# Minibinder design against a Bacillota HTH cro/C1-type protein

The target was an HTH cro/C1-type domain-containing protein from Bacillota, and the sequence used may be one domain of it. The binding site was mostly helical, with hydrophobic side chains bordered by charged and polar ones.

Target sequence: MFDYSRFYRIYTQHLRKYYEVSQQNLAKAIQIPNSSLSKIEAGKQEMDEKTFKKVIVFFEKIDEDFRFSFDPDLVEEVESWNRKSVHAFLMMTYESMAYEIKPILDNSKYLHSFAYFHIRLLQGLYDNFLDIDCMEQIKELIDSIIFKIIII

Starting binder, 79 residues in three helices: GFRKLREELEDAIEEFRNASDDDFYEKLSDLVEQINFAGEFIALILREAGREDADEILEKIYEKGDELYDEQIEAFERR

Backbone model:
């Protein structure tokens, strides 16, 4: 089941960073407190659909080439590629998939839609495919992340 | 292993450590989002590898990010 609340916060943060808009300026534009936007982006508060649509309207006004698609079917298309790509990683055959993956990563059809989250994951696989070689390295990575969080 | 993922997390940590008071909330939320992304990336791999604990691991990472957020907000607003 697609988690729209989680998508709204992740995608909002993506657009802010891409267009170089501060939380403060976006919060003003969509008429919410800055602390509320910070909480939303950190997952501490939910963003409703009405607020998300204000975010989309704002960015569609500042970039005529940005047009968000609300078509949920695009999610399954990219999700299928994510599964294939991880399987290829685990079987050490990812190199043969790379030529097929790159056009998907660059396609605005998916980038400007609910599939964006799955594109980020696919991009992560593409960027790290030479570095994933055993499950033990994954355990070390998990432990490293948790340790870094604790000592902040 | 996972060089780019590690670099992105380290960059978010460094940016948060160097944030001005005006940038505090933004850089904290950026850091928590990067932690969550790392967890989601790991969970995707664990699920496809057939690990039954992928979602448990992801939830633990989310909890640590939430704890970090709450602790840093409390410390910042106490100043």
């Amino acid at each position: 089941m697609f988690d729209y609340s989680r998508f709204y916060r992740i995608y909002t943060q993506h657009l802010r960073k891409y267009y170089e808009v501060s939380q403060q300026n976006l919060a003003k534009a969509i008429q919410i407190p800055n602390s509320s936007l910070s909480k939303i982006e950190a997952g501490k508060q939910e963003m409703d659909e009405k607020t998300f649509k204000k975010v989309i309207v704002f960015f569609e006004k500042i970039d005529e080439d940005f047009r968000f698609s609300f078509d949920p079917d695009l999610v399954e298309e990219v999700e299928s590629w994510n599964r294939k790509s991880v399987h290829a990683f685990l079987m050490m055959t990812y190199e043969s998939m790379a030529y097929e993956i790159k056009p998907i990563l660059d396609n605005s059809k998916y980038l400007h839609s609910f599939a964006y989250f799955h594109i980020r994951l696919l991009q992560g696989l593409y960027d790290n495919f030479l570095d994933i070689d055993c499950m033990e390295q994954i355990k070390e990575l998990i432990d490293s992340i948790i340790f870094k969080i604790i000592i902040i | 292993g996972f060089r780019k993922l590690r670099e992105e997390l380290e960059d978010a940590i460094e940016e948060f450590r160097n944030a001005s008071d005006d940038d505090f909330y933004e850089k904290l939320s950026d850091l928590v989002e990067q932690i969550n992304f790392a967890g989601e990336f790991i969970a995707l791999i664990l699920r496809e590898a057939g690990r039954e604990d992928a979602d448990e691991i992801l939830e633990k990472i989310y909890e640590k990010g939430d704890e970090l957020y709450d602790e840093q907000i409390e410390a910042f607003e106490r100043r």

All structures were computed, and every binding outcome was judged from those models without any measurement. Each design added mutations to the best binder so far, called the reference, which was initially the starting sequence. Mutations always refer to the binder.

Design 1. F37E/E40S/Y69W changed helices 2 and 3. F37 had packed on target R120 and L121, E40 had paired with target R6 and touched F117, and Y69 had rested on target A42 and K44. The variant was predicted to underperform the reference. No reliable pose emerged. Losing both an aromatic contact and a salt bridge may have been responsible, though no mutation was isolated.

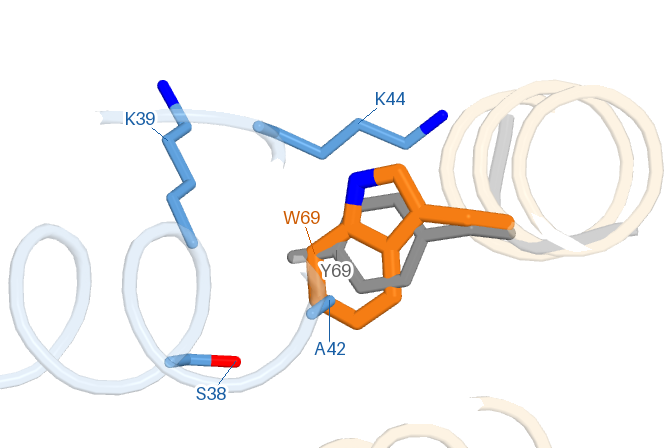
Y69W near target S38, K39, A42 and K44, with the old side chain gray, the new one orange and target residues blue. Only one of the repeated predictions is pictured each time, with dashes for its possible hydrogen bonds; a bond that most other predictions lack is treated as absent in the text.

Design 2. E40D shortened the helix 2 acid that paired with target R6 and packed on F117. The predicted outcome against the reference was a gain, and this design became the reference. D40 kept both interactions, so the contacts did not explain the improvement. Possibly the less flexible aspartate held its charge in place more easily.

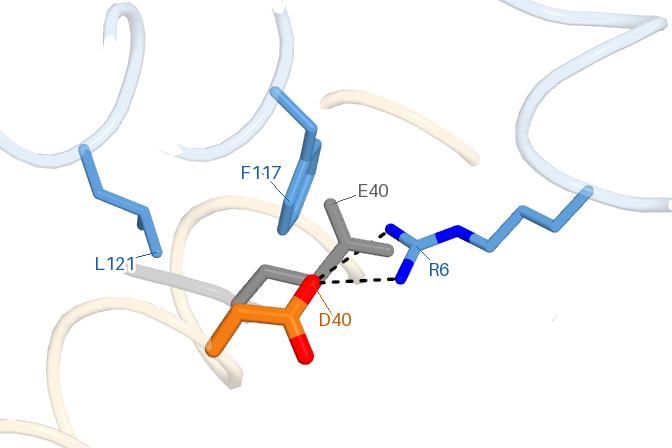
E40D with target R6, F117 and L121.

Design 3. L9Q/Y69F altered a helix 1 leucine that grazed target I145 and I149, and a helix 3 tyrosine lying on target K44. Carrying both, the binder was essentially unchanged in predicted binding, and the reference stayed. Q9 remained marginal, while F69 packed on target A42 and K44. The tyrosine's hydroxyl appeared dispensable.

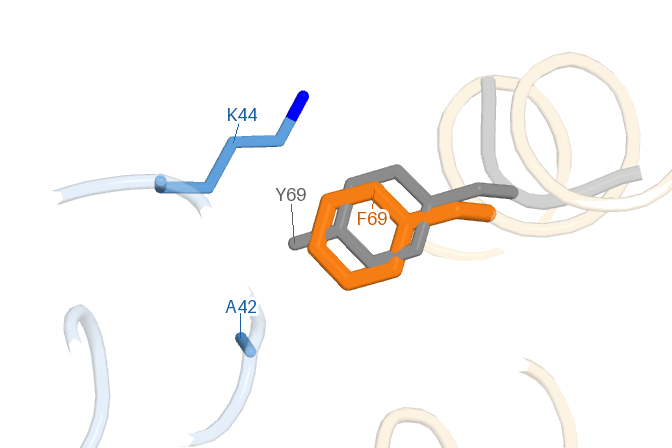
Y69F with target A42 and K44.

Design 4. R6L/E26L/F37E removed binder R6 from target L141, E26 from its salt bridge with target R16, and F37 from target R120 and L121. With these mutations the modelled complex weakened sharply, and no dependable pose was found. As in design 1, a carboxylate beside the hydrophobic L121 was a plausible cause, but the lost salt bridge could also have mattered.

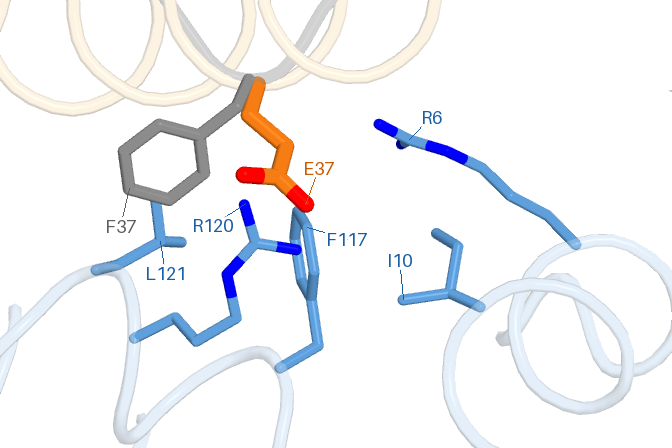
F37E, overlaid on the reference pose, with target R6, I10, F117, R120 and L121.

Design 5. R6N/E48P/Y62F touched every helix. Binder R6 had packed on target L141, E48 had lain against target R83 and V86, and Y62 had only brushed target R6. The variant's predicted binding fell short of the reference. N6 hydrogen-bonded to target K148 instead, P48 packed on target V86 and L90, and F62 stayed peripheral. Binder D30 lost its salt bridge to target K17. Proline may have strained helix 2, and asparagine was perhaps too short to cover L141.

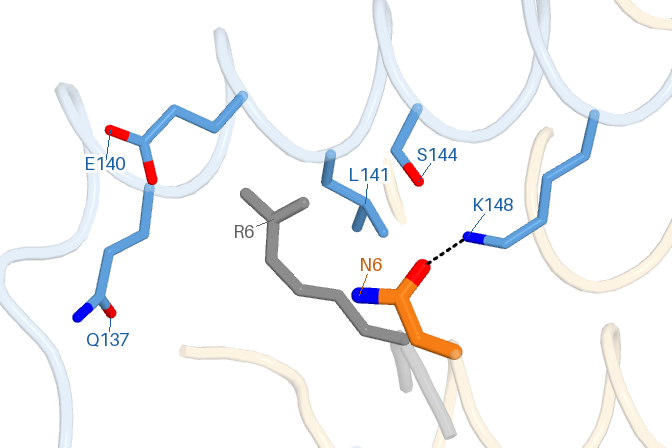
R6N with target Q137, E140, L141, S144 and K148.

Design 6. E26D/F41Y changed two helix 2 residues: E26 had paired with target R16, and F41 had sat on target L121, G124 and L125. Compared with the reference, the computed result was a loss. D26 gave up the salt bridge and lay near the like-charged target E41. Y41 kept its packing and hydrogen-bonded to the backbone of G124 and L125, while binder F2 and R3 lost contacts with target N128. Either charge repulsion or crowding by the added hydroxyl could have outweighed the new bonds.

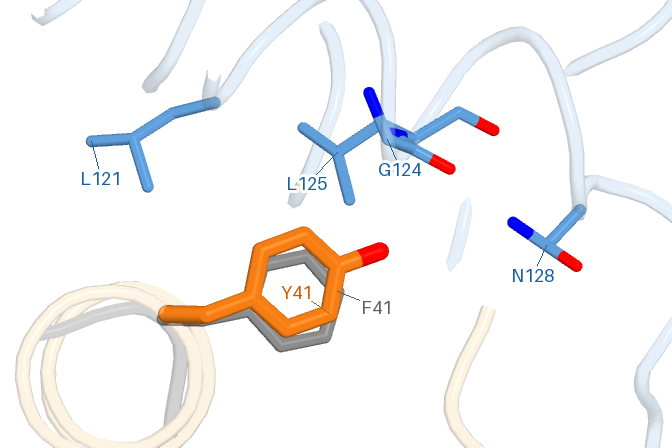
F41Y with target L121, G124, L125 and N128.

Design 7. Y25Q replaced a helix 2 tyrosine that had no consistent contact with the target. With glutamine there, the binder matched the reference in predicted binding and was not kept. Q25 hydrogen-bonded to target S38, while contacts at the binder's N-terminus rearranged. An exposed hydrogen bond probably added little, since water could satisfy the same groups.

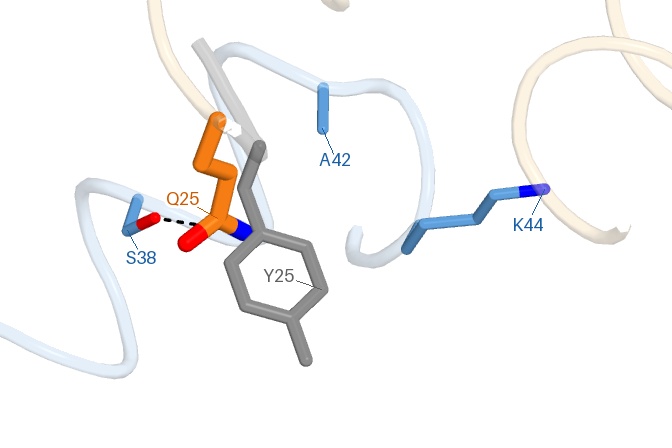
Y25Q with target S38, A42 and K44.

Design 8. E33G/Y62H removed a helix 2 glutamate that paired with target R6 and R9 and packed on I10, along with a helix 3 tyrosine that skimmed target R6. The modelled complex held about as well as before, and the reference stayed. G33 only grazed target Q13, and H62 made no lasting contact. The E33 salt bridges seemed expendable, although a new hydrogen bond from binder S29 to target Q23 may have compensated.

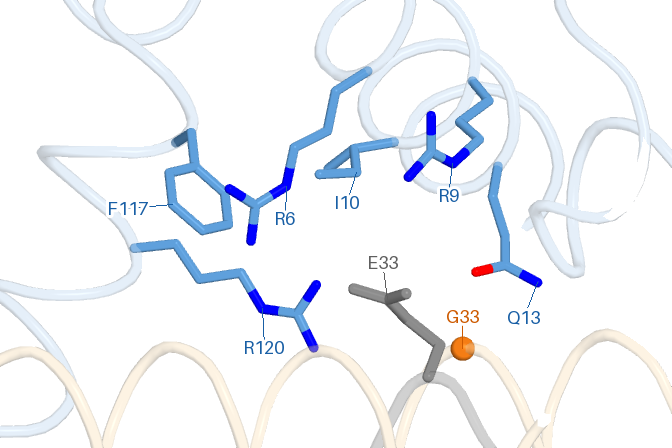
E33G with target R6, R9, I10, Q13, F117 and R120.

Design 9. L9R/L46K put positive charges in helices 1 and 2. L9 had lightly touched target I145 and I149, and L46 had done the same with target M135, I138 and I142. The variant was predicted to bind far less well than the reference, and it had no reliable pose. Glutamine at position 9 had been tolerated in design 3, so the likely trouble was charge near this hydrophobic surface, or damage to the binder's own core.

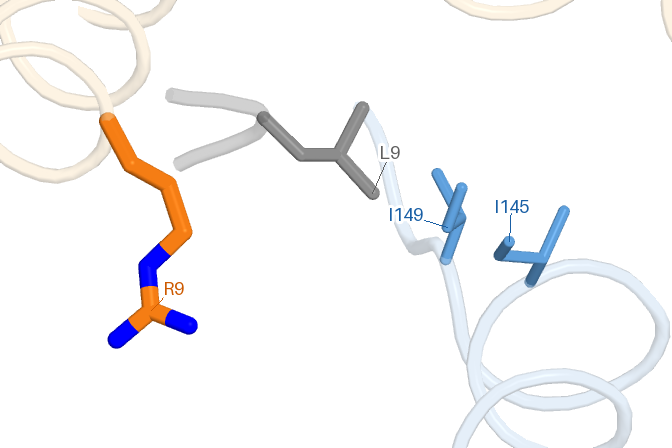
L9R, overlaid on the reference pose, with target I145 and I149.

Design 10. L5H/R17W/D40L replaced L5, which packed on target L141, R17, which grazed target I152, and D40, which paired with target R6 and touched F117. The predicted outcome was a large loss against the reference, and the binder could not be placed with confidence. Leucine could not keep the salt bridge, and histidine was probably a poorer partner for L141, but their effects could not be separated from that of R17W.

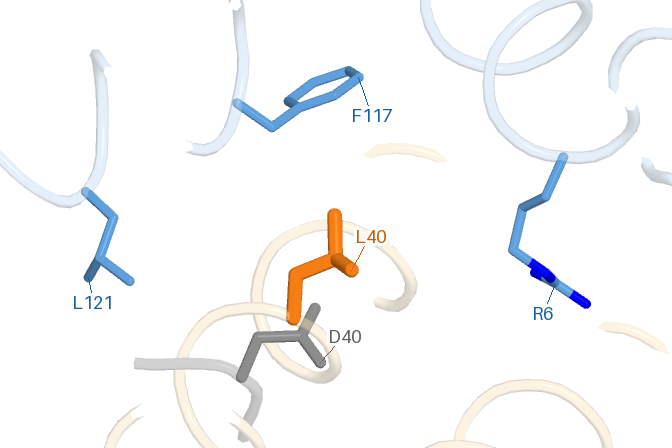
D40L with target R6, F117 and L121.

Design 11. F41L/K60R changed the helix 2 ring on target L121, G124 and L125, and a helix 3 lysine that just reached target I146. Carrying the pair, the binder improved in predicted binding and became the reference. L41 kept the same partners, R60 packed on I146, and binder Q72 gained contact with target I151. Leucine may have fitted the patch more easily than a ring, or arginine may have covered I146 better; neither was tested alone.

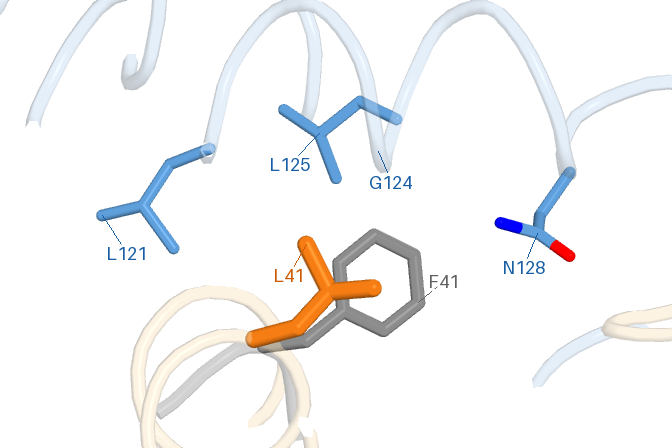
F41L with target L121, G124, L125 and N128.

Design 12. F37M exchanged the helix 2 ring on target R120 and L121 for a flexible chain. Owing to this mutation, the modelled complex weakened. M37 kept both partners and reached target F117, but binder S29 lost its contacts with target Q23 and E41. Hydrophobicity alone seemed insufficient here, and a flat, rigid ring probably seated the helix better.

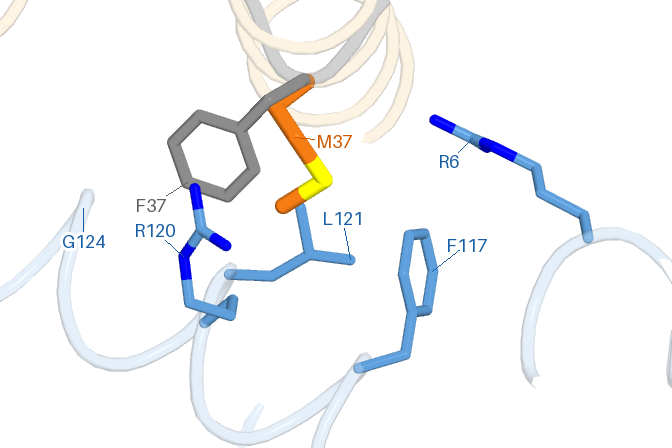
F37M with target R6, F117, R120, L121 and G124.

Design 13. R17K changed a helix 1 arginine that hydrogen-bonded to the backbone of target I150. The variant's predicted binding paralleled that of the reference, which was retained. K17 lost the bond and only brushed I150, suggesting that this contact near the target's C-terminus contributed little.

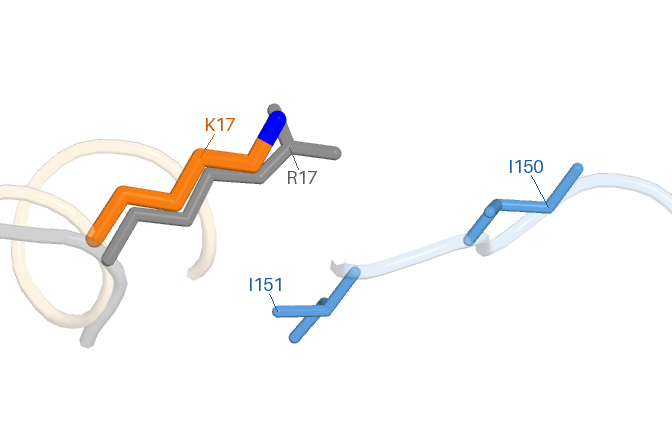
R17K with target I150 and I151.

Design 14. Y25H/V32I/F37Y lay entirely in helix 2. In the current reference, Y25 packed on target S38, V32 on target A42, and F37 on target R120 and L121. The computed result was a gain, and the design became the reference. H25 and I32 touched the target only lightly. Y37 kept the ring's packing and added hydrogen bonds to the backbone of target R120 and G124, while binder E26 gained one to the backbone of target Q23. F37Y was the likeliest contributor, though it was not isolated.

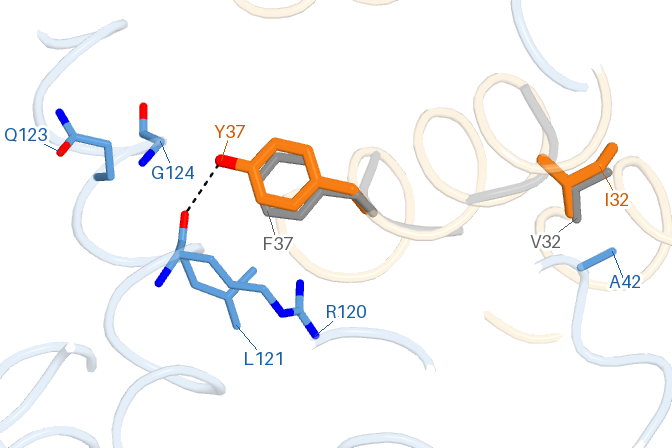
F37Y and V32I with target A42, R120, L121, Q123 and G124.

Design 15. E26Y/I45F/K64Y introduced aromatic rings in helices 2 and 3. E26 had engaged target R16 and Q23, I45 had packed on target L125 and I138, and K64 had lain on target I146 and bonded to the backbone of I149. With these mutations, the binder was severely impaired in predicted binding relative to the reference. F45 additionally reached target V86, F89 and I132, but Y26 and Y64 merely packed on target K17 and I149, respectively. Binder S29 also lost target Q23 and E41. The lost polar interactions may have outweighed the extra packing, or F45 may have been too bulky.

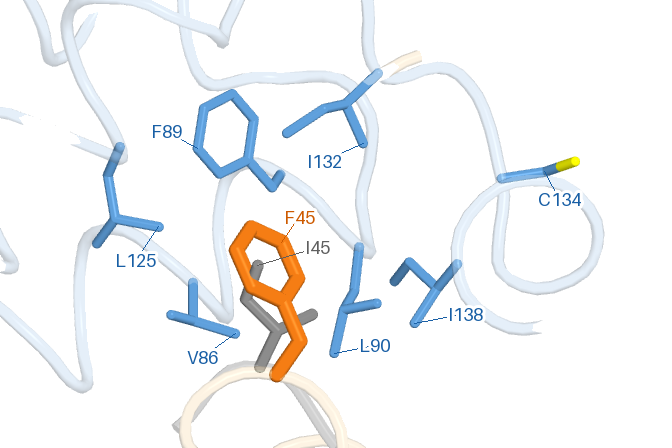
I45F with target V86, F89, L90, L125, I132, C134 and I138.

Design 16. R6L/E26L/I35Y replaced binder R6 on target L141, E26 against target R16 and Q23, and I35 on target I149. The modelled complex became much weaker than the reference. L6 still packed on L141 and Y35 reached target I145 as well as I149, but L26 only grazed target Q13, and binder S29 lost its hydrogen bonds. As in designs 4, 6 and 15, losing E26 was a likely cause, although other mutations always accompanied it.

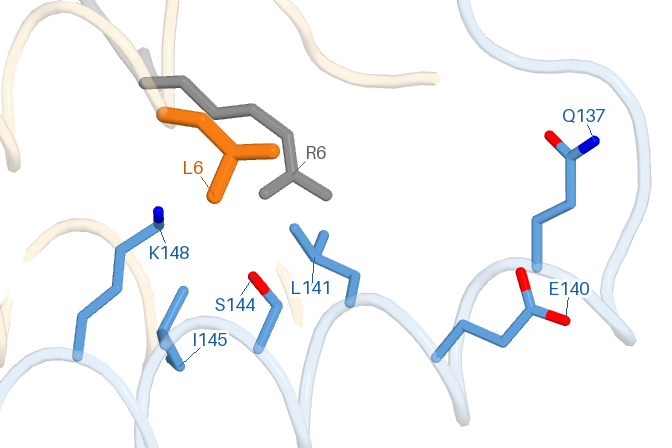
R6L with target Q137, E140, L141, S144, I145 and K148.

The best binder overall was design 14, which carried Y25H/V32I/F37Y/D40 in place of the starting residues together with F41L/K60R, the aspartate having come from E40D. It had a confidently modelled interface and was predicted to bind far better than the starting sequence.

Final sequence: GFRKLREELEDAIEEFRNASDDDFHEKLSDLIEQINYAGDLIALILREAGREDADEILERIYEKGDELYDEQIEAFERR

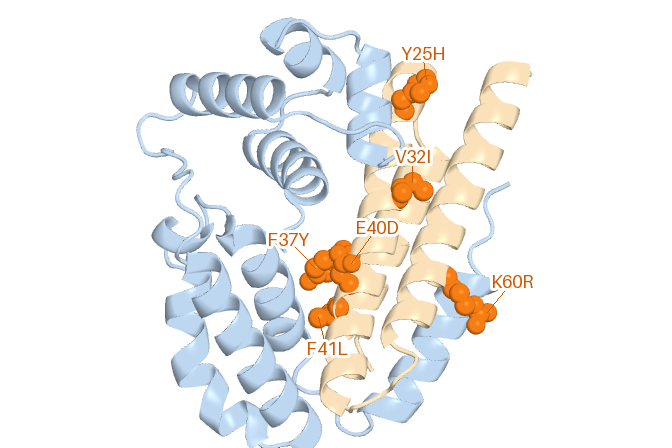
The final complex, with the target pale blue, the binder pale orange and side chains that differ from the start shown as orange spheres.

The predictions favored a hydrophobic face on binder helix 2 with acids alongside it. Position 37 suited an aromatic ring on target R120 and L121, with tyrosine also reaching the backbone. Leucine suited position 41, against target L121, G124 and L125. Binder I42, L44 and I45 extended this packing over target V86, L125, I138, L141 and I142, while R60, I61 and K64 in helix 3 covered target I146. Aspartate outperformed glutamate at position 40, facing target R6, whereas position 26 appeared to need glutamate's reach to target R16 and Q23. Binder positions 17, 25, 33 and 62 were more forgiving.

The predictions disfavored methionine at position 37. On the less direct evidence of combined mutations, they also argued against charge at positions 9, 37 and 46, proline within helix 2, and replacing binder R6, E26 or the acid at position 40. Added contacts did not in themselves predict better binding, particularly when an existing salt bridge was lost.